Biochemist: This site on a HugZ family protein from Sinirhodobacter populi mixes leucines, a tyrosine and a proline with charged side chains. How does a small binder cover the greasy parts without burying a charge unpaired?

The target sequence is: MALSEQAITPRGIEINTAAGAPFDARGTARNLLHETRVAALSCTDPGGFPYGTVTNIIVEPDGTPAFFAAGLTLHARNLLADDRLALTLAAFGQADVLTRPRLTLVGRAVRLAPEEAEPVRRRYLARYPKAKLYLSLPDALMFRVTVSGVQINGGPARNAAQIGPEDLRIDIMGAEDLISAEADLLDRLNAGSGLASRAAARAGRWRFTGIDPEGATLDSGKESVRLWFGTRVTRPDDAFSEIERLSHDVKA

The starting minibinder, 63 residues long, is: MTNREELKALLRVHVQMLRAGEYDYAATLYSDIEIWSRDMGFTQEELDEVLAEAEAELDEEDS

Computed backbone of the complex, before any changes:
């Protein structure tokens, strides 16, 4: 895409960068993308009203959001009729959501063919293992989101920088070995009982659930943490070494 | 596949969730099945009947 598509209509307002505190919009958006487990999903009801629900999300190695839906659900049926959607990511359940960063993605839900869906399904089950029977439904669907627009809100008195879909992408050029080895690499990383806890630097029972050239994602069943690599990696052994390096400076 | 056959396939997964101890997922799935079944024209009595059939089929498979 040569230009960021304007799927989120500009409002013609001037952003006064002097009026707010500095804000890492790209970094905040990328952290929200990888660390948010449940997104608010908005789609079009056949009657023309917006329809909202919640869904568990995952991120593919190239930064693409994806989610599962049973075909019988209203949101799956809506998306099959009109593929436009929004995902809203935030720390839902906090007492005052207005003081927290929020990320909105707009785009189109692409239903994956079975062979395309298999690696996405594996990542989904890595993050949400209790969903195994749900994914066995005869009408189980895996959707990928082609992101057309992005809006990040940093909270009160935060300036927003312009960010677009390209800011969420992870360059997977040359990373075929890493991507194809992910399942085996996750098994290796999770075999050592202390490594995930050190990498997450938080209390809980942690495991690695996804690896890409820029980082690793860890999950505890309730929370997700993103560990960003200091350098881009494209090979499984380099990813393993980088994770070990980053984990040396953290108490277990 | 008829709507009744699909209803039974969905209810079989619901029962499997119950038997695996996944009660929250089972309840969520059942609520979605209930909504879908009304859209397809099923009565509550028909839903209950197909559920009993799904349970019986899984019992036979476990023997």
């Amino acid at each position: 895409m040569a230009l960021s598509e304007q799927a989120i209509t500009p409002r013609g307002i001037e952003i006064n960068t002097a009026a707010g505190a500095p804000f890492d919009a790209r970094g905040t958006a990328r952290n929200l993308l990888h660390e948010t487990r449940v997104a608010a999903l908005s789609c079009t009801d056949p009657g023309g009203f917006p329809y909202g629900t919640v869904t568990n999300i995952i991120v593919e190695p190239d930064g693409t959001p994806a989610f599962f839906a049973a075909g019988l659900t209203l949101h799956a049926r809506n998306l099959l009729a009109d593929d436009r959607l929004a995902l809203t990511l935030a720390a839902f359940g906090q007492a005052d959501v207005l003081t927290r960063p929020r990320l909105t993605l707009v785009g189109r839900a692409v239903r994956l063919a079975p062979e395309e869906a298999e690696p996405v399904r594996r990542r989904y089950l890595a993050r949400y293992p209790k969903a195994k029977l749900y994914l066995s439904l005869p009408d189980a669907l895996m959707f990928r989101v082609t992101v057309s627009g992005v809006q990040i809100n940093g909270g009160p008195a935060r300036n927003a920088a312009q960010i677009g879909p390209e800011d969420l992408r992870i360059d997977i050029m040359g990373a075929e070995d890493l991507i194809s080895a992910e399942a085996d690499l996750l098994d290796r990383l999770n075999a050592g009982s202390g490594l995930a806890s050190r990498a997450a630097a938080r209390a809980g029972r942690w495991r690695f659930t996804g690896i890409d050239p820029e980082g690793a994602t860890l999950d505890s069943g309730k929370e997700s943490v993103r560990l960003w690599f200091g350098t881009r990696v494209t090979r499984p052994d380099d990813a393993f070494s980088e994770i070990e390096r980053l984990s040396h400076d953290v108490k277990a | 596949m008829t709507n009744r056959e699909e209803l039974k396939a969905l209810l079989r997964v619901h029962v499997q969730m119950l038997r695996a101890g996944e009660y929250d997922y089972a309840a969520t799935l059942y609520s979605d099945i209930e909504i879908w079944s009304r859209d397809m024209g099923f009565t509550q009595e028909e839903l209950d009947e197909v559920l009993a059939e799904a349970e019986a089929e899984l019992d036979e498979e476990d023997s």

Structural biologist: That is the problem, and the site spans both helices and loops. All structures and binding effects here are computed estimates, untested by experiment. Residues we number from 70 upward are the target's, and lower numbers are the binder's. Each candidate is built on and compared with the incumbent, the best design so far.

Biochemist: Begin with L29K and D32E, in the binder's second helix. What do the original residues touch?

Structural biologist: We can't say, because the starting design has no reliably modelled placement. The candidate underperforms in silico. It adds a positive charge and lengthens an acid, but is equally hard to place, so contacts offer no explanation.

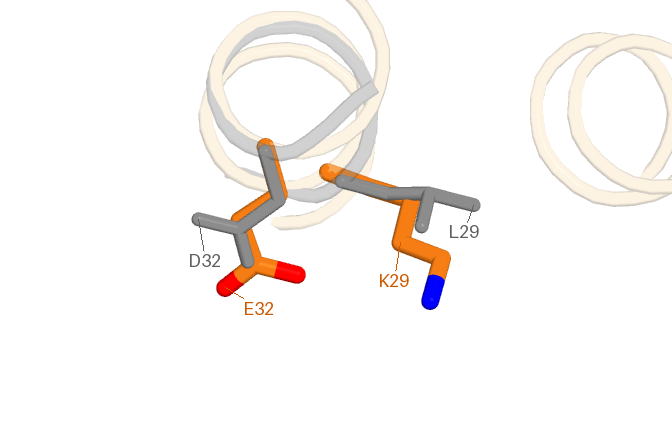
L29K and D32E, with the old binder overlaid on the new pose and no target residue near enough to draw; close-ups show old side chains in gray, new ones in orange and target residues in blue. These views use one predicted model apiece and draw its polar contacts as dashes; a bond that most other predictions lack is treated as absent in the text.

Biochemist: What about L10F and M17F, in the first helix?

Structural biologist: Again the old contacts are unknown. The calculation is roughly indifferent, so the start remains the incumbent. A pose does emerge, with F10 against the target's L72, P138 and D139 and F17 against L133 and Y134, but it brings no clear predicted gain.

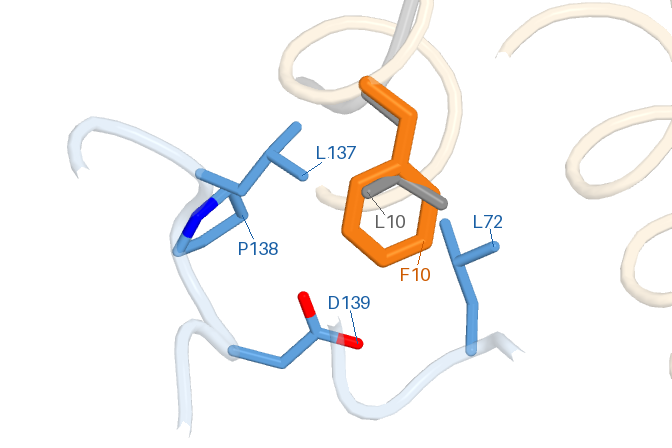
L10F with target residues L72, L137, P138 and D139.

Biochemist: And D32N with D39Y, removing two acids from the second helix?

Structural biologist: Neither aspartate has an assignable partner yet. The pair is disfavored by the calculation, and with no trustworthy pose, the cause stays open.

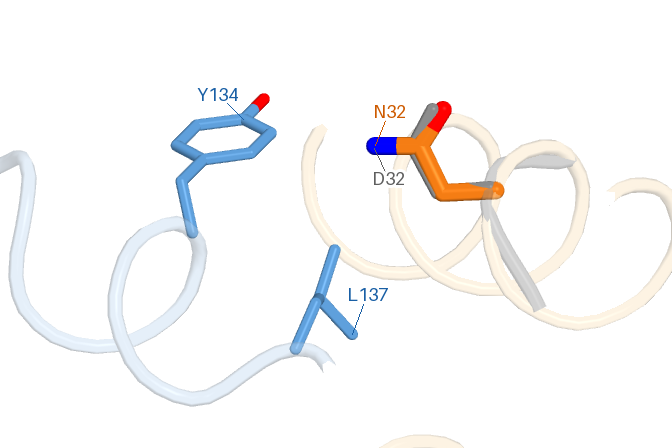
D32N with target residues Y134 and L137, the old binder overlaid on the new pose.

Biochemist: Next, E6L in the first helix and Y25M in the second.

Structural biologist: Their original contacts are also undefined. This candidate outperforms the start in silico and becomes the incumbent. L6 rests on the target's P138, while M25 lies against K130 and Y134, with a backbone hydrogen bond to Y134. Leucine plausibly suits a proline ring better than glutamate does, and flexible methionine may fit where tyrosine cannot, but their contributions aren't separable.

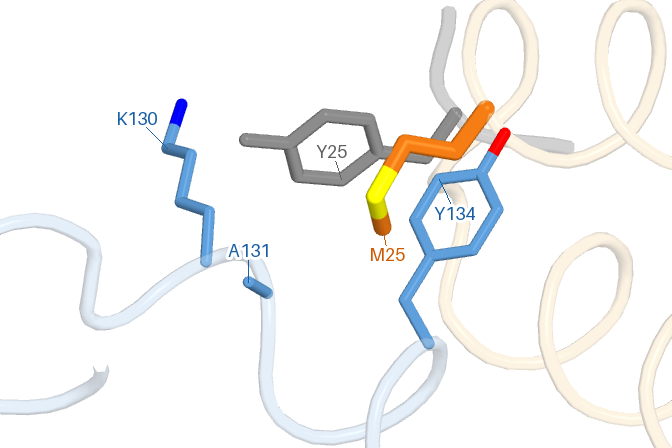
Y25M with target residues K130, A131 and Y134.

Biochemist: Now L29H together with V50I?

Structural biologist: L29 sits against the target's Y134 and L137, whereas V50, in the third helix, has no consistent target contact. The combination is predicted to destabilize the complex. The pose becomes uncertain, and either mutation could be responsible.

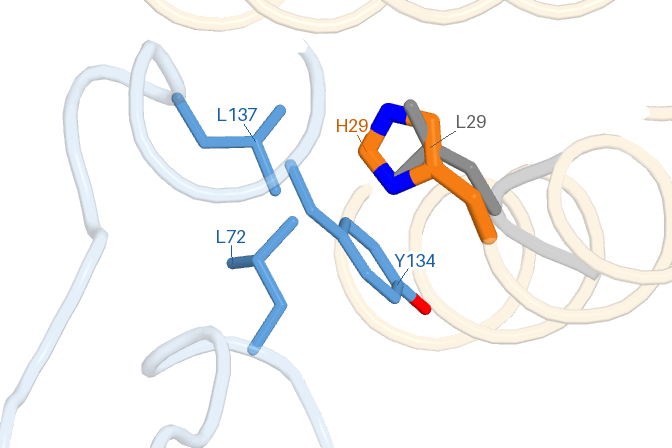
L29H with target residues L72, Y134 and L137.

Biochemist: How do I33F and D39L fare, both in the second helix?

Structural biologist: I33 grazes the target's L72, and D39 forms a salt bridge with R77. The calculation strongly disfavors this candidate, which can no longer be placed reliably. Leucine cannot pair with arginine's charge, and phenylalanine may crowd L72. Either or both could matter.

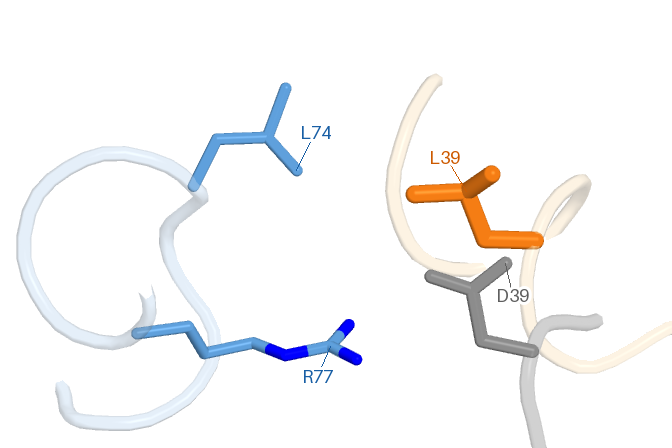
D39L with target residues L74 and R77.

Biochemist: Suppose D39 stays, and the mutations are I33M and M40L.

Structural biologist: I33 has that light contact with L72, and M40 only brushes the target's R77. The candidate underperforms in silico, and its binding mode is unresolved. Such marginal contacts don't explain why two conservative swaps should cost anything.

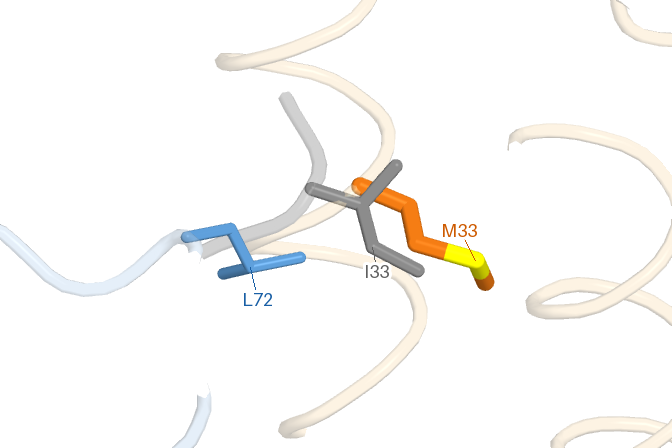
I33M with target residue L72.

Biochemist: What does M17V do alone?

Structural biologist: M17 reaches from the first helix to the target's L133 and Y134. Valine there is predicted to destabilize the complex greatly, and no dependable pose remains. Perhaps the shorter side chain cannot reach them as this incumbent sits.

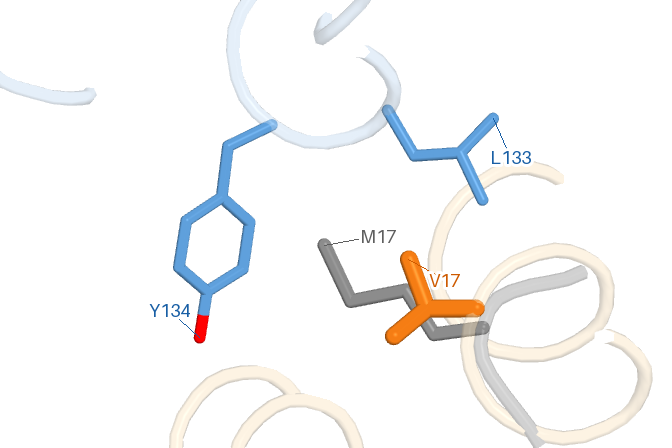
M17V with target residues L133 and Y134.

Biochemist: And M17V combined with L10S?

Structural biologist: L10 lies against the target's L72 and P138, and M17 against L133 and Y134. This pair is favored by the calculation, so both join the incumbent. S10 skims L72, L137 and P138, and V17 contacts L133. Elsewhere, the binder's Q16 meets L133 and E22 gains contact and a salt bridge with K130, while D32 leaves L72.

Adding L10S therefore rescues the valine variant. I infer that a smaller residue at 10 lets the binder settle differently, though we don't know what L10S would do alone.

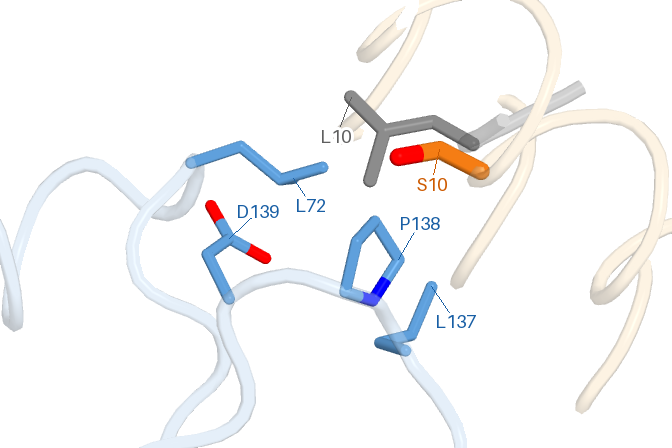
L10S with target residues L72, L137, P138 and D139.

Biochemist: From there, what about S10A and D39N?

Structural biologist: S10 has those glancing contacts, and D39 still pairs with the target's R77. The candidate underperforms by a wide margin in silico. A10 grazes only L72 and L137, N39 merely brushes R77, and the binder's M25 loses its packing against Y134. Asparagine keeps roughly aspartate's shape without the charge, so the lost salt bridge is a likely cause, although S10A may contribute.

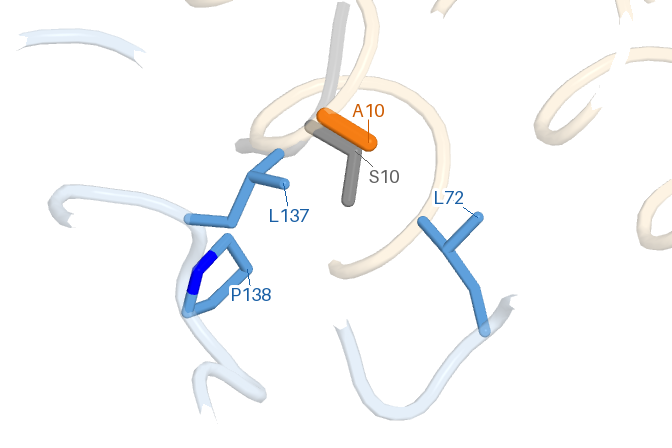
S10A with target residues L72, L137 and P138.

Biochemist: Take A9F and V13Q, a turn apart in the first helix.

Structural biologist: A9 touches the target's P138, and V13 touches L137. A large destabilization of the complex is predicted, with no convincing pose. Phenylalanine may be too bulky beside the proline, and glutamine brings a polar amide to a leucine surface, but neither is isolated.

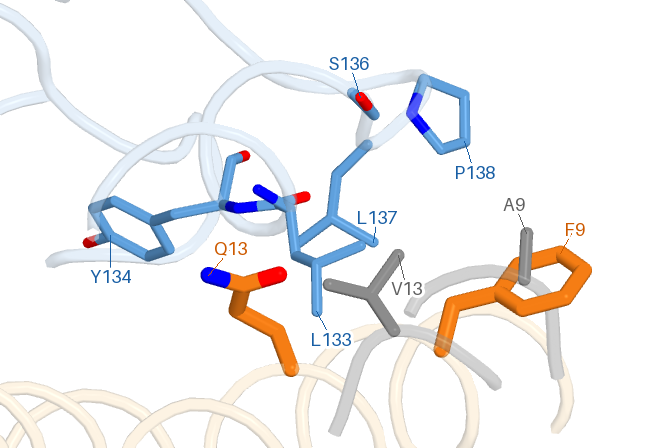
V13Q and A9F with target residues L133, Y134, S136, L137 and P138.

Biochemist: What happens with I33Y and D39G?

Structural biologist: I33 is just within reach of the target's L72, and D39 bridges to R77. The pair is heavily disfavored by the calculation, and placement becomes unreliable. Glycine removes the charge and tends to weaken helices, while tyrosine adds bulk. Either could account for it.

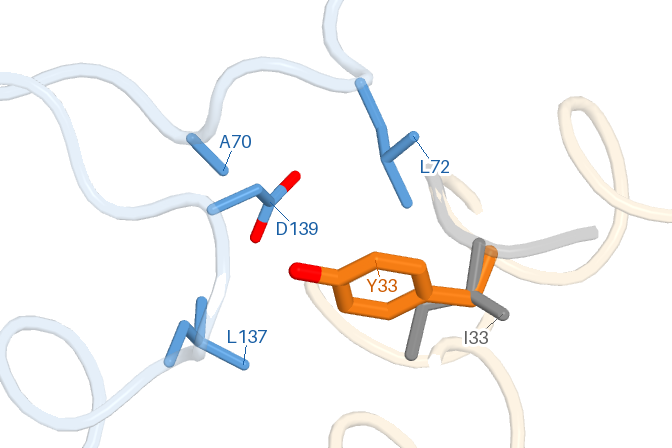
I33Y with target residues A70, L72, L137 and D139.

Biochemist: And L29H by itself, on the present incumbent?

Structural biologist: L29 contacts the target's Y134 and L137, with a backbone hydrogen bond to Y134. The candidate far outperforms the incumbent in silico and replaces it. H29 keeps both neighbors, though that hydrogen bond no longer appears. The binder's V13 gains Y134, and L6 leaves P138.

A flat ring may fit against the tyrosine better than branched leucine does, but the contacts hardly explain so large a gain. The earlier L29H candidate included V50I and lacked L10S and M17V, so either difference could explain the reversal.

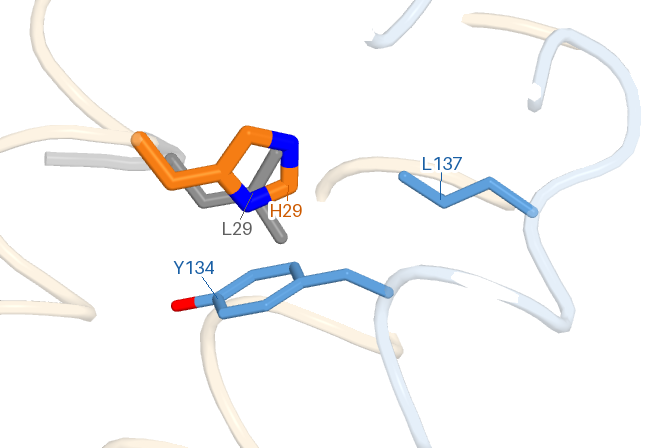
L29H with target residues Y134 and L137.

Biochemist: Back in the first helix, how about S10Y and V13L?

Structural biologist: S10 lightly meets the target's L72 and L137, while V13 nestles among L133, Y134 and L137. This candidate is predicted to destabilize the complex severely and has no credible pose. Both side chains grow, suggesting crowding. Phenylalanine at 10 is tolerated alongside M17F in the starting design, so any size limit probably depends on the surroundings.

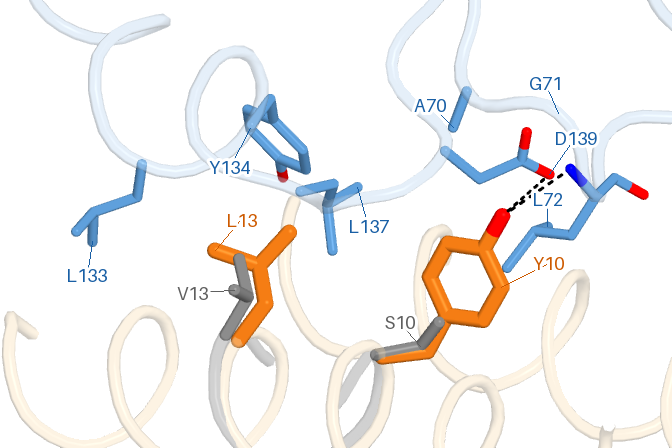
V13L and S10Y with target residues A70, G71, L72, L133, Y134, L137 and D139.

Biochemist: What does H29F give?

Structural biologist: H29 lies against the target's Y134 and L137. The two designs perform about equally in silico, so histidine stays. F29 retains those contacts and also reaches A70. That suggests the shared flat ring matters more than histidine's polar nitrogens.

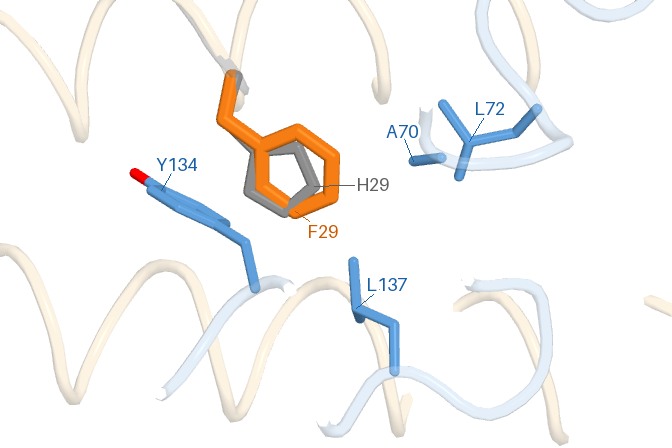
H29F with target residues A70, Y134 and L137.

Biochemist: Then L6R with V17A?

Structural biologist: L6 now lies beside the target's D139, and V17 touches L133 and Y134. The calculation disfavors the pair sharply. R6 forms a salt bridge with D139 and the binder's A26 gains a backbone hydrogen bond to Y134, but A17 keeps only Y134. Lost nonpolar cover over L133 may outweigh the new bonds, or arginine may carry its own cost.

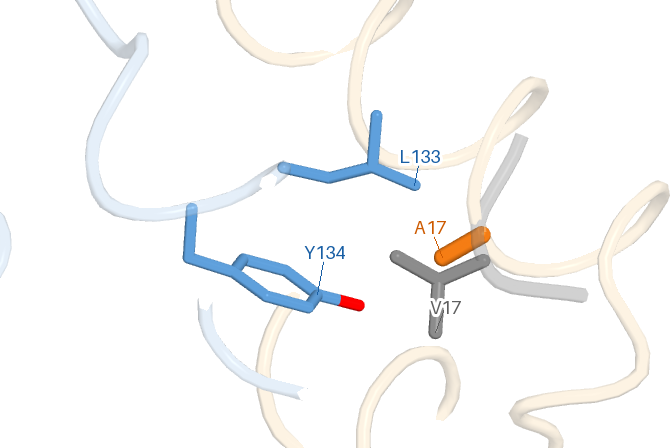
V17A with target residues L133 and Y134.

Biochemist: Consider I35N, in the second helix.

Structural biologist: I35 leans on the target's L74. Predicted stability is essentially unchanged, and the incumbent stands. N35 makes no lasting target contact, so the L74 contact seems to contribute little.

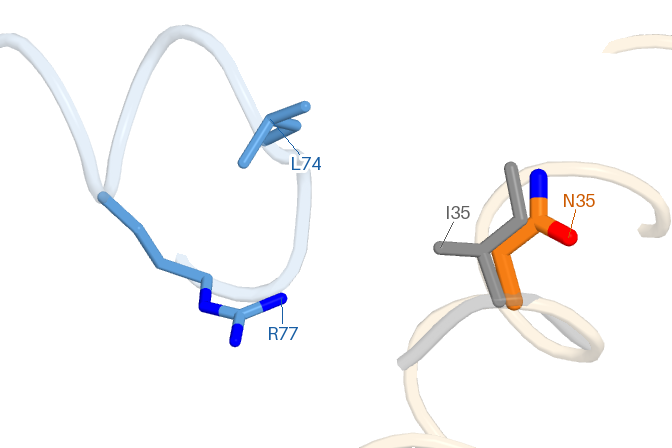
I35N with target residues L74 and R77.

Biochemist: And M1W with W36Y?

Structural biologist: M1, at the binder's tip, touches the target's P138, and W36 in the second helix spans L72 and R77. The candidate underperforms badly in silico. W1 still meets P138, but Y36 retains only L72. Tryptophan's broader ring probably covers the arginine better, although a cost from M1W can't be excluded.

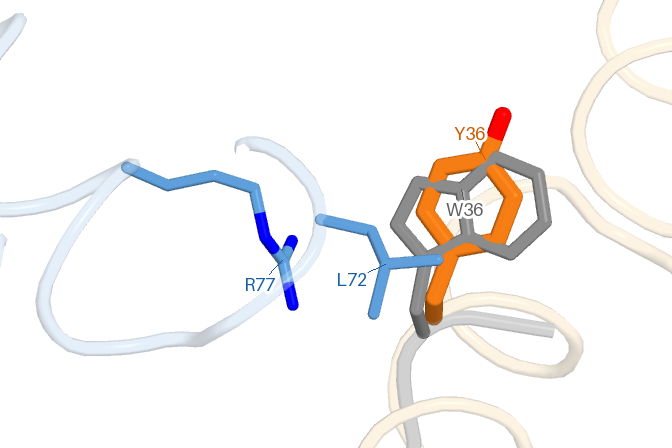
W36Y with target residues L72 and R77.

Biochemist: Which design comes out best overall?

Structural biologist: The one carrying E6L, L10S, M17V, Y25M and L29H. It far outperforms the start in silico and has a confidently modelled interface.

Its sequence is: MTNRELLKASLRVHVQVLRAGEYDMAATHYSDIEIWSRDMGFTQEELDEVLAEAEAELDEEDS

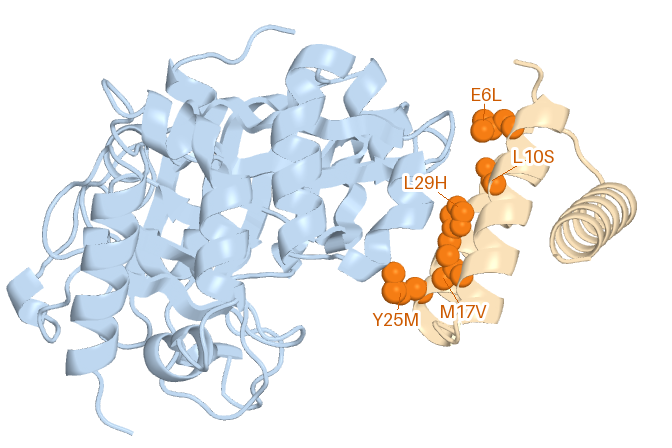
The whole final complex, with the target pale blue, the binder pale orange and side chains that differ from the start as orange spheres.

Biochemist: So what does this target want from a binder?

Structural biologist: The predictions favor close nonpolar cover over the target's L133, Y134 and L137. The binder supplies it with compact V13 and V17, flexible M25 and a flat ring at 29, either histidine or phenylalanine, with Q16 alongside. Valine at 17 is favored only in company with serine at 10. Nearby, M1 and A9 meet P138, and L6 borders D139.

Around that core, the modelled interface pairs acids with the target's bases, E22 with K130 and D39 with R77, and lays the broad ring of W36 across L72 and R77. Position 35 tolerates a polar residue.

The predictions argue against removing the charge at 39, enlarging 9, 10, 13 or 33 in this arrangement, and shrinking V17 or W36. Those warnings come from paired mutations, so the blame on any single position remains an inference.